Designing a minibinder for a Caloramator DUF5615 protein

How can one small protein cover exposed hydrophobic side chains while also satisfying the charges and backbone groups around them? That is the problem posed by this site on a DUF5615 domain-containing protein from Caloramator.

Target sequence: MIISIDDSLVDLYNQLKNLGYDVHKISENITSDAYIYSEKTTPLYKLNSMIEAKEGGSLMINCDNMDLKDIIYSIHHKTYTPLF

Starting binder, 92 residues: SEALSFLRFLKLHQGNMGMKDAVLGILQFIAQFESKKEYLDQALFFVRNLGLSEKSKRDMIRDARDYYENSADEYGIPKEVIDIFIEQLKSN

The two are predicted to dock like this:
Amino acid sequence: MIISIDDSLVDLYNQLKNLGYDVHKISENITSDAYIYSEKTTPLYKLNSMIEAKEGGSLMINCDNMDLKDIIYSIHHKTYTPLF
Amino acid sequence: SEALSFLRFLKLHQGNMGMKDAVLGILQFIAQFESKKEYLDQALFFVRNLGLSEKSKRDMIRDARDYYENSADEYGIPKEVIDIFIEQLKSN
């Protein structure tokens, strides 16, 4: 699993890297299985212009109001209802 | 256009993001404009072009109301934007 995270989320990046996740910064432009962002720093519509999306879509994790355990749970267990 | 690009993004990642997060992204997008006319035009664009089921409309209304009551100021979203979005969901 390849994870990209908003460049501003340095502490979360370091935490995930220390846990052994394959984590990169969004500015590295690595097509990823999951994208972690904060709407308070990078609104979702701006994130759209910053990434090269995976064919078939990638997991989008808004980390606002989440601690590390919530984010790890989302990476491994998240299922979403289709929006449309 | 930027709206069309974001619409495509939402469709590509549907099933891989939460409804509440998608609603927030749409509201933030609409909030970048400055007039009621623009808010209406943008809201109508997303409501008509996302292909929303009646269930999805109800879910979006629920989540937009939650932002109205609890979080709009935190994200810099005028309550008028949320009101307009909900009205378009109900009307279309």

At the start, the binder's first helix lies against target L44, N48 and M60, and the following loop reaches target L83 and F84. Its second helix passes target E39 and Y45. Every structure and effect here comes from computer prediction, and none has been confirmed by experiment.

1. What does G15→E + L40→E do to the starting binder? Prediction: a gain. Binder G15, in the loop, only grazes target Y80, T81 and P82, whereas E15 rests on P82. Neighboring binder Q14 trades a hydrogen bond to the target F84 backbone for a backbone pairing with L83. Binder position 40 has no lasting contact in either form. The added packing may help, but the edits are not separated. Both are carried forward.

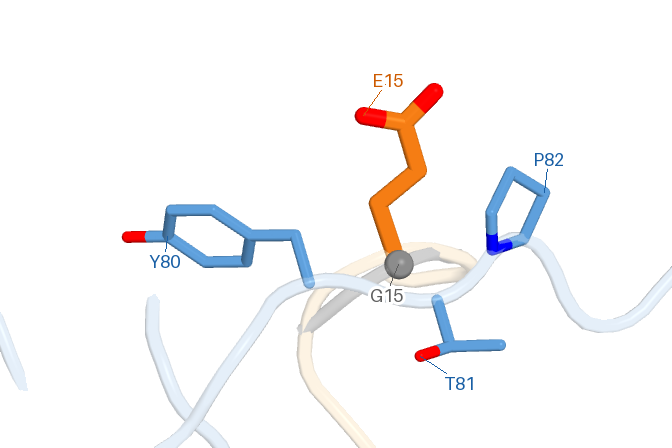
G15→E near target Y80, T81 and P82, with the old side chain gray, the new one orange and target residues blue. The close-ups each come from a single predicted structure, whose polar contacts are dashed; some don't hold up in repeat predictions, and the text doesn't count them.

2. How does G25→E in the second helix compare with the best design so far? Prediction: a large loss. Binder G25 sits just clear of target E39, L44 and Y45. Glutamate packs into that space and hydrogen-bonds to the backbone of L44 and Y45, but brings its negative charge close to E39. Binder F6 also loses target L44. Repulsion and crowding probably outweigh the new bonds, and glycine stays.

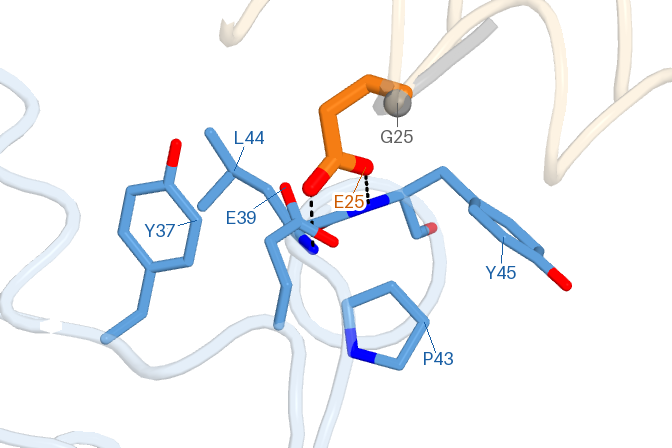
G25→E among target E39, P43, L44 and Y45.

3. What follows from L10→M + Q14→I? Prediction: a loss. Binder L10 packs against target F84, while methionine merely brushes target L44. In the loop, I14 touches target L83 and F84 but lacks the backbone pairing that Q14 makes with L83. Either change could be responsible, and neither is kept.

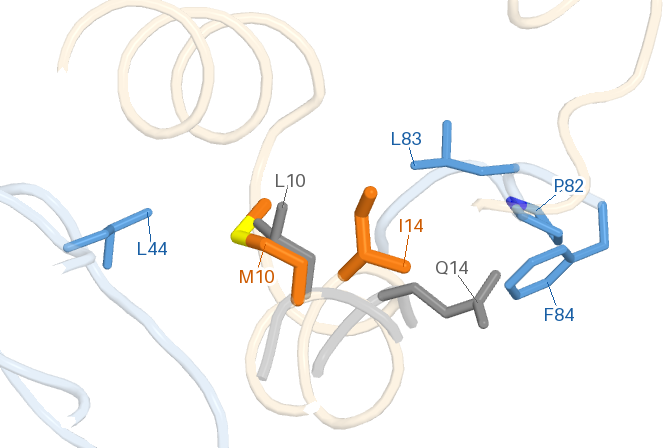
L10→M + Q14→I beside target L44, L83 and F84.

4. How does the binder fare with F9→Q + Q14→V? Prediction: a large loss, with no reliable placement on the target, so the new contacts are unknown. Binder F9 normally covers target L44, N48 and M60, and glutamine is a polar substitute for that ring. Valine, branched close to the backbone, might disturb the loop at target L83 and F84. Both explanations are tentative, and the pair is dropped.

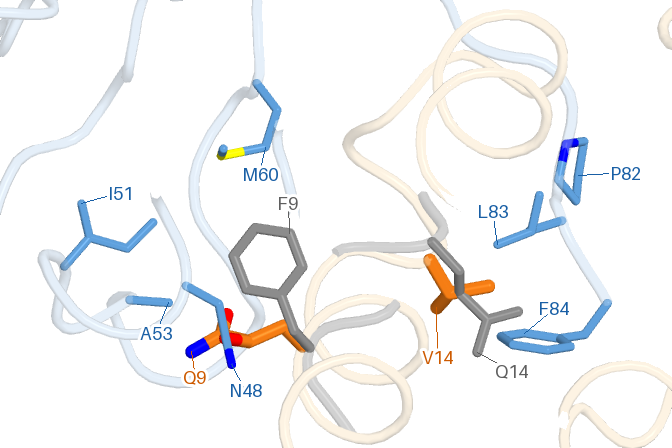
F9→Q + Q14→V with target N48, M60, L83 and F84.

5. What is the effect of F9→L + M60→H? Prediction: a loss. The smaller L9 still reaches target L44 and N48 but misses target M60. In the binder's fourth helix, its own M60 lies against target F84, and the more polar histidine meets L83 instead. Thinner hydrophobic cover at either spot could explain the result, and both edits are set aside.

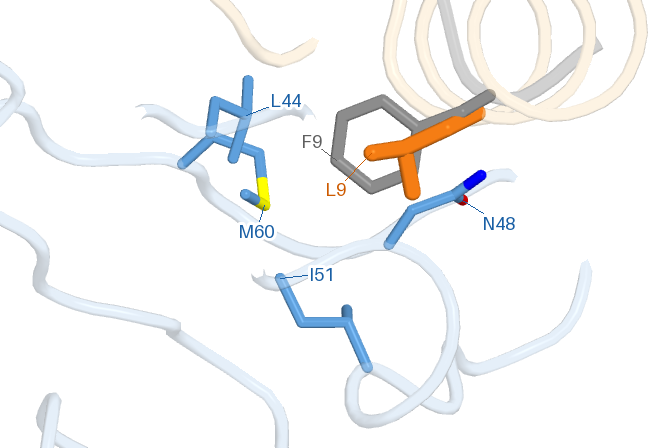
F9→L facing target L44, N48, I51 and M60.

6. What happens with D73→E + Q88→L? Prediction: a gain. Neither binder position, one in a loop and one in the fifth helix, touches the target consistently before or after. The contacts do not explain this result, though an effect on the binder's own fold is possible. Both edits join the best design so far.

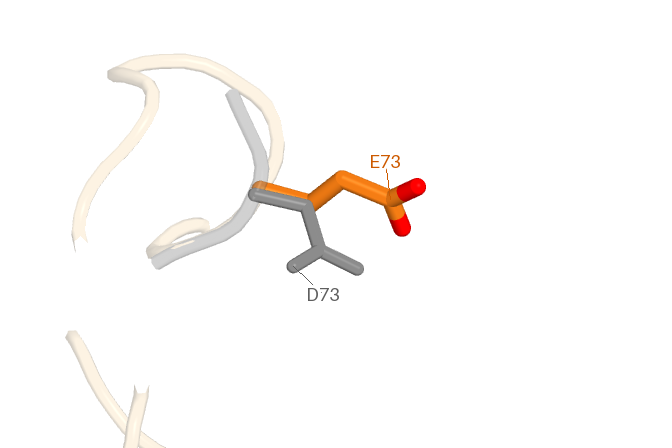
D73→E, with no target residue near enough to draw.

7. How does the loop respond to N16→D + M17→F? Prediction: a large loss. Binder D16 keeps the backbone pairing with target M60, but its packing shifts from target S58 and L59 to G56 and S58. F17 meets the same target residues as methionine: L44, M60 and L83. Binder L12 and H13 both lose target G57. A new charge beside a rigid ring may unsettle this stretch, and the pair is discarded.

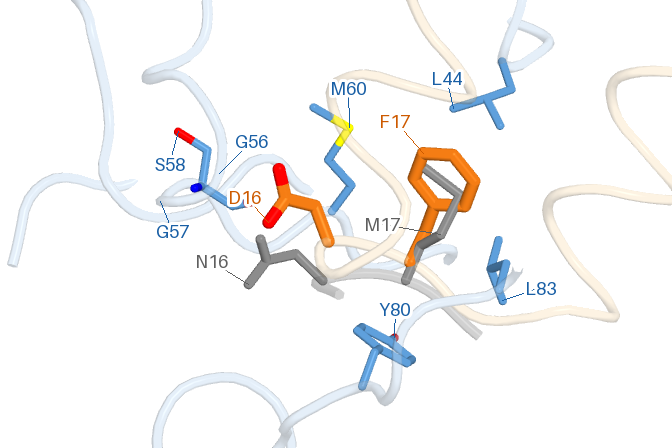
N16→D + M17→F near target L44, S58, M60 and L83.

8. What does E15→A do? Prediction: no appreciable change. Alanine rests on target P82 just as glutamate does, which suggests that this contact needs only a small side chain and no charge. The best design so far retains E15.

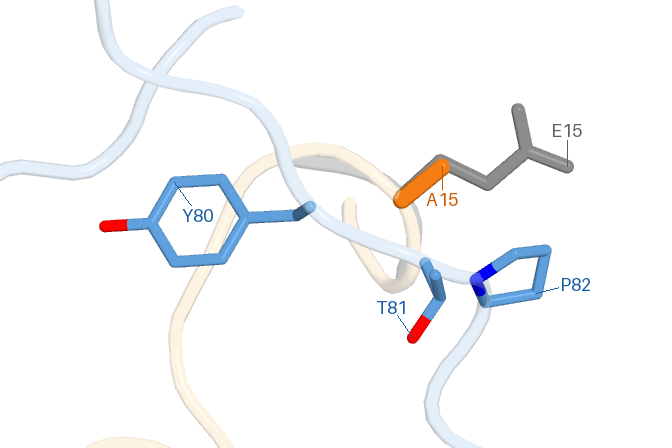
E15→A beside target Y80, T81 and P82.

9. What comes of L12→D in the first helix? Prediction: a large loss. Binder L12 lies against target G57, where the lack of a side chain leaves the backbone exposed. The shorter aspartate hardly reaches G56 or G57, and binder S5 loses its backbone hydrogen bond to target N48. Replacing a nonpolar cover with an unpartnered charge is the likely cost, so leucine remains.

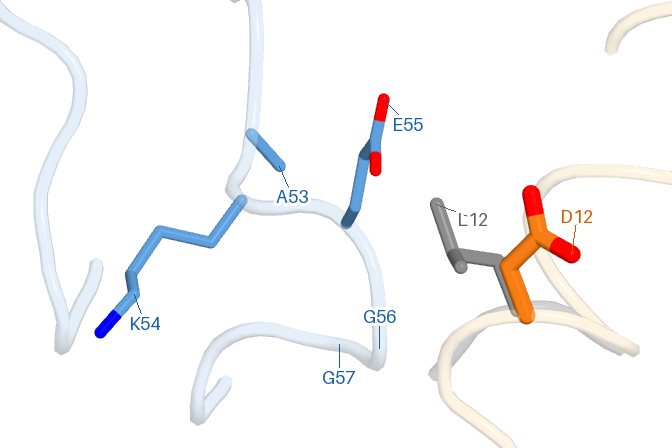
L12→D next to the target loop from A53 to G57.

10. How does L24→F + F29→I turn out? Prediction: a large loss. Both second-helix positions keep their partners, 24 with target E39 and 29 with target Y45. Farther off, binder L10 loses target F84 and binder M17 loses target L44, although other contacts form. The altered shapes may shift how the binder sits, but neither edit can be singled out. Neither is carried forward.

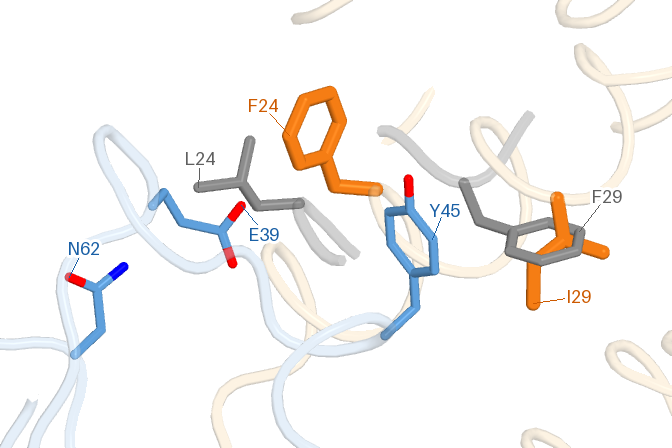
L24→F + F29→I with target E39, Y45 and N62.

11. What does Q28→K do in the same helix? Prediction: a gain. Like glutamine, binder K28 packs against target E39 and P43. No salt bridge appears, so the contacts alone do not account for the difference, but a positive charge near acidic E39 is plausibly favorable. Lysine becomes part of the best design so far.

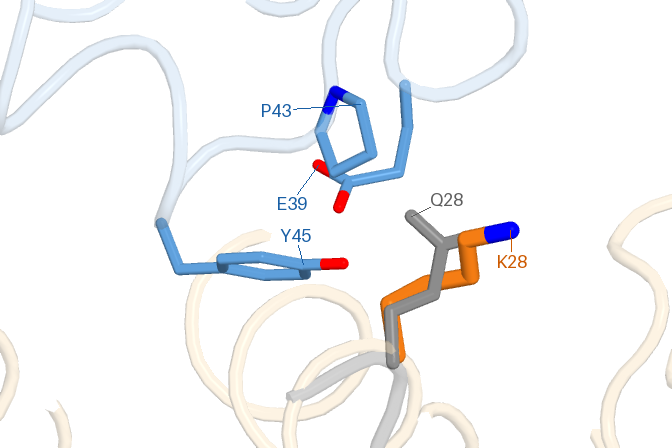
Q28→K near target E39, P43 and Y45.

12. What is the outcome of M17→F alone? Prediction: a loss. The ring touches target M60 and L83 but here gives up L44. Flexible methionine seems to fit among the three better, and it is retained. The larger loss in variant 7 hints that N16→D adds a cost, although that variant also lacks K28.

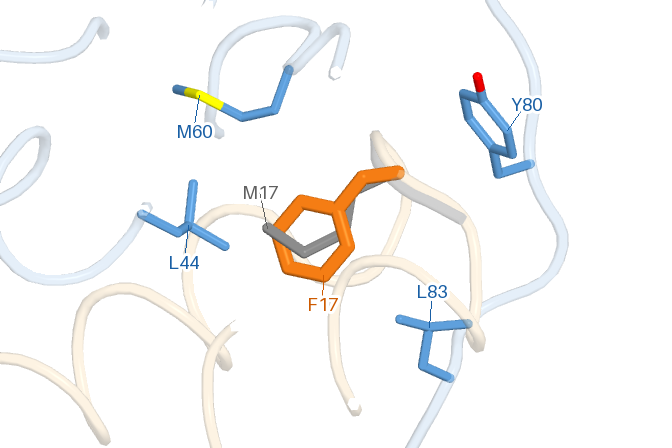
M17→F among target L44, M60 and L83.

13. Where does F9→Y + M19→I lead? Prediction: a large loss. Binder Y9 keeps the phenylalanine's contacts and adds target I51, while position 19 stays on target L83. However, binder S5 loses its hydrogen bonds to target N48, and binder M17 leaves L83. The added hydroxyl or the branched isoleucine may displace these neighbors. Both edits are dropped.

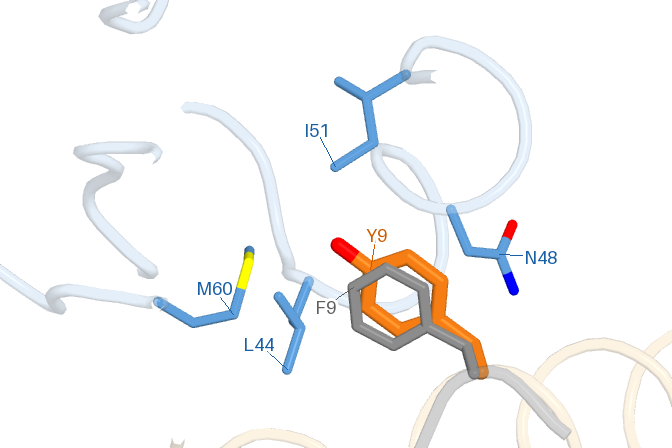
F9→Y facing target L44, N48, I51 and M60.

14. What results from F29→Q + Q32→R? Prediction: a loss. Both binder positions still touch target Y45, and binder K28 now forms a salt bridge with target E39, but binder M60 loses target F84. Exchanging the ring beside Y45 for a polar amide may cost more than the bridge returns, though arginine could also contribute. The pair is not kept.

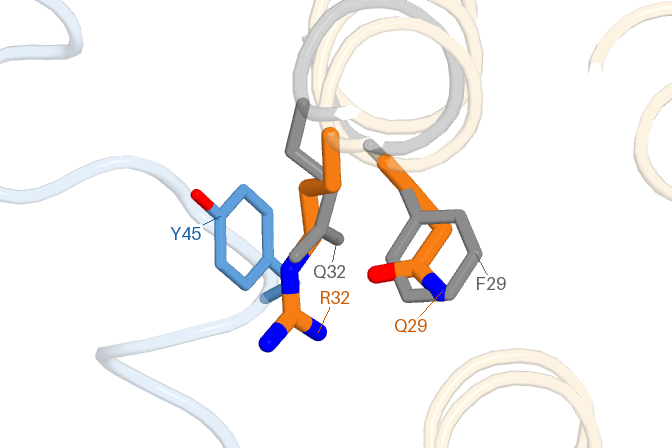
F29→Q + Q32→R around target Y45.

15. What does G18→S do in the loop? Prediction: essentially no change. Glycine and serine both only skim target Y80 and L83, so this binder position seems to have room for a small side chain without profiting from it. Glycine stays.

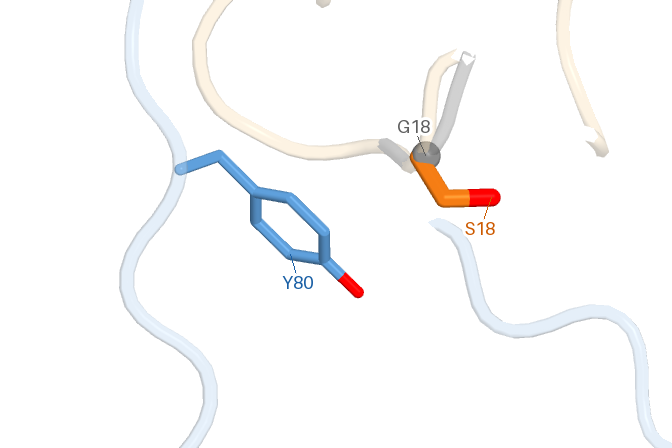
G18→S near target Y80.

16. How does F29→Y compare with the best design so far? Prediction: no clear gain or loss. Binder Y29 packs against target Y45 as phenylalanine does. Together with variants 10 and 14, this suggests that the ring matters more than the hydroxyl, although those variants each carry a second edit. F29 remains.

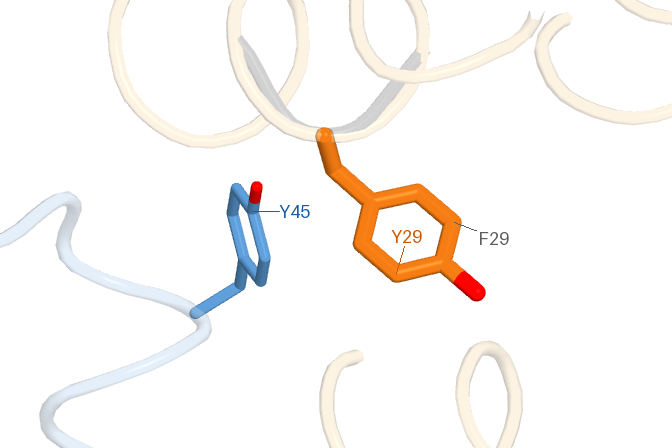
F29→Y beside target Y45.

The best design overall is variant 11, carrying G15→E + Q28→K + L40→E + D73→E + Q88→L. It shows a large predicted gain over the start, with a confidently modelled interface.

Final sequence: SEALSFLRFLKLHQENMGMKDAVLGILKFIAQFESKKEYEDQALFFVRNLGLSEKSKRDMIRDARDYYENSAEEYGIPKEVIDIFIELLKSN

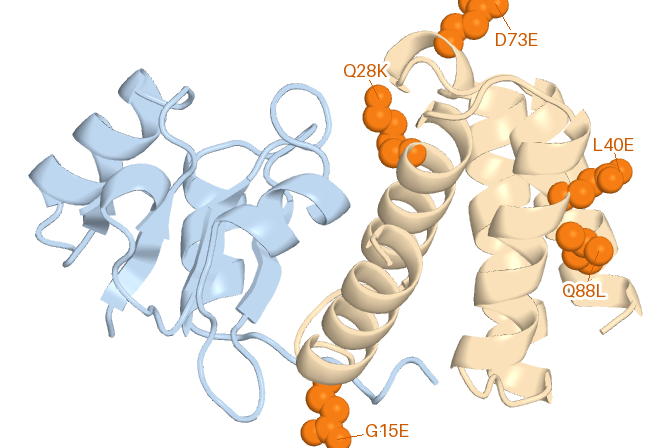
The final complex, with the target pale blue, the binder pale orange and side chains that differ from the start as orange spheres.

What does this target want from a binder? The predictions favor well-fitted hydrophobic cover: binder F9 and flexible M17 over target L44 and M60, binder L12 against target G57, binder L10 and M60 on target F84, and an aromatic ring at binder 29 beside target Y45. The evidence is most direct for L12 and M17, since the others are replaced only in pairs or, for F29, by another ring. Hydrogen bonds frame this packing in the model, from binder S5 to target N48 and from the backbones of binder Q14 and N16 to target L83 and M60.

Near target E39, the predictions favor lysine at binder 28 and glycine over glutamate at 25. Binder 15 accepts alanine or glutamate, and 18 accepts serine. They disfavor acids at 12 and 25 and phenylalanine at 17, and they warn against valuing a new contact without checking which existing ones it displaces.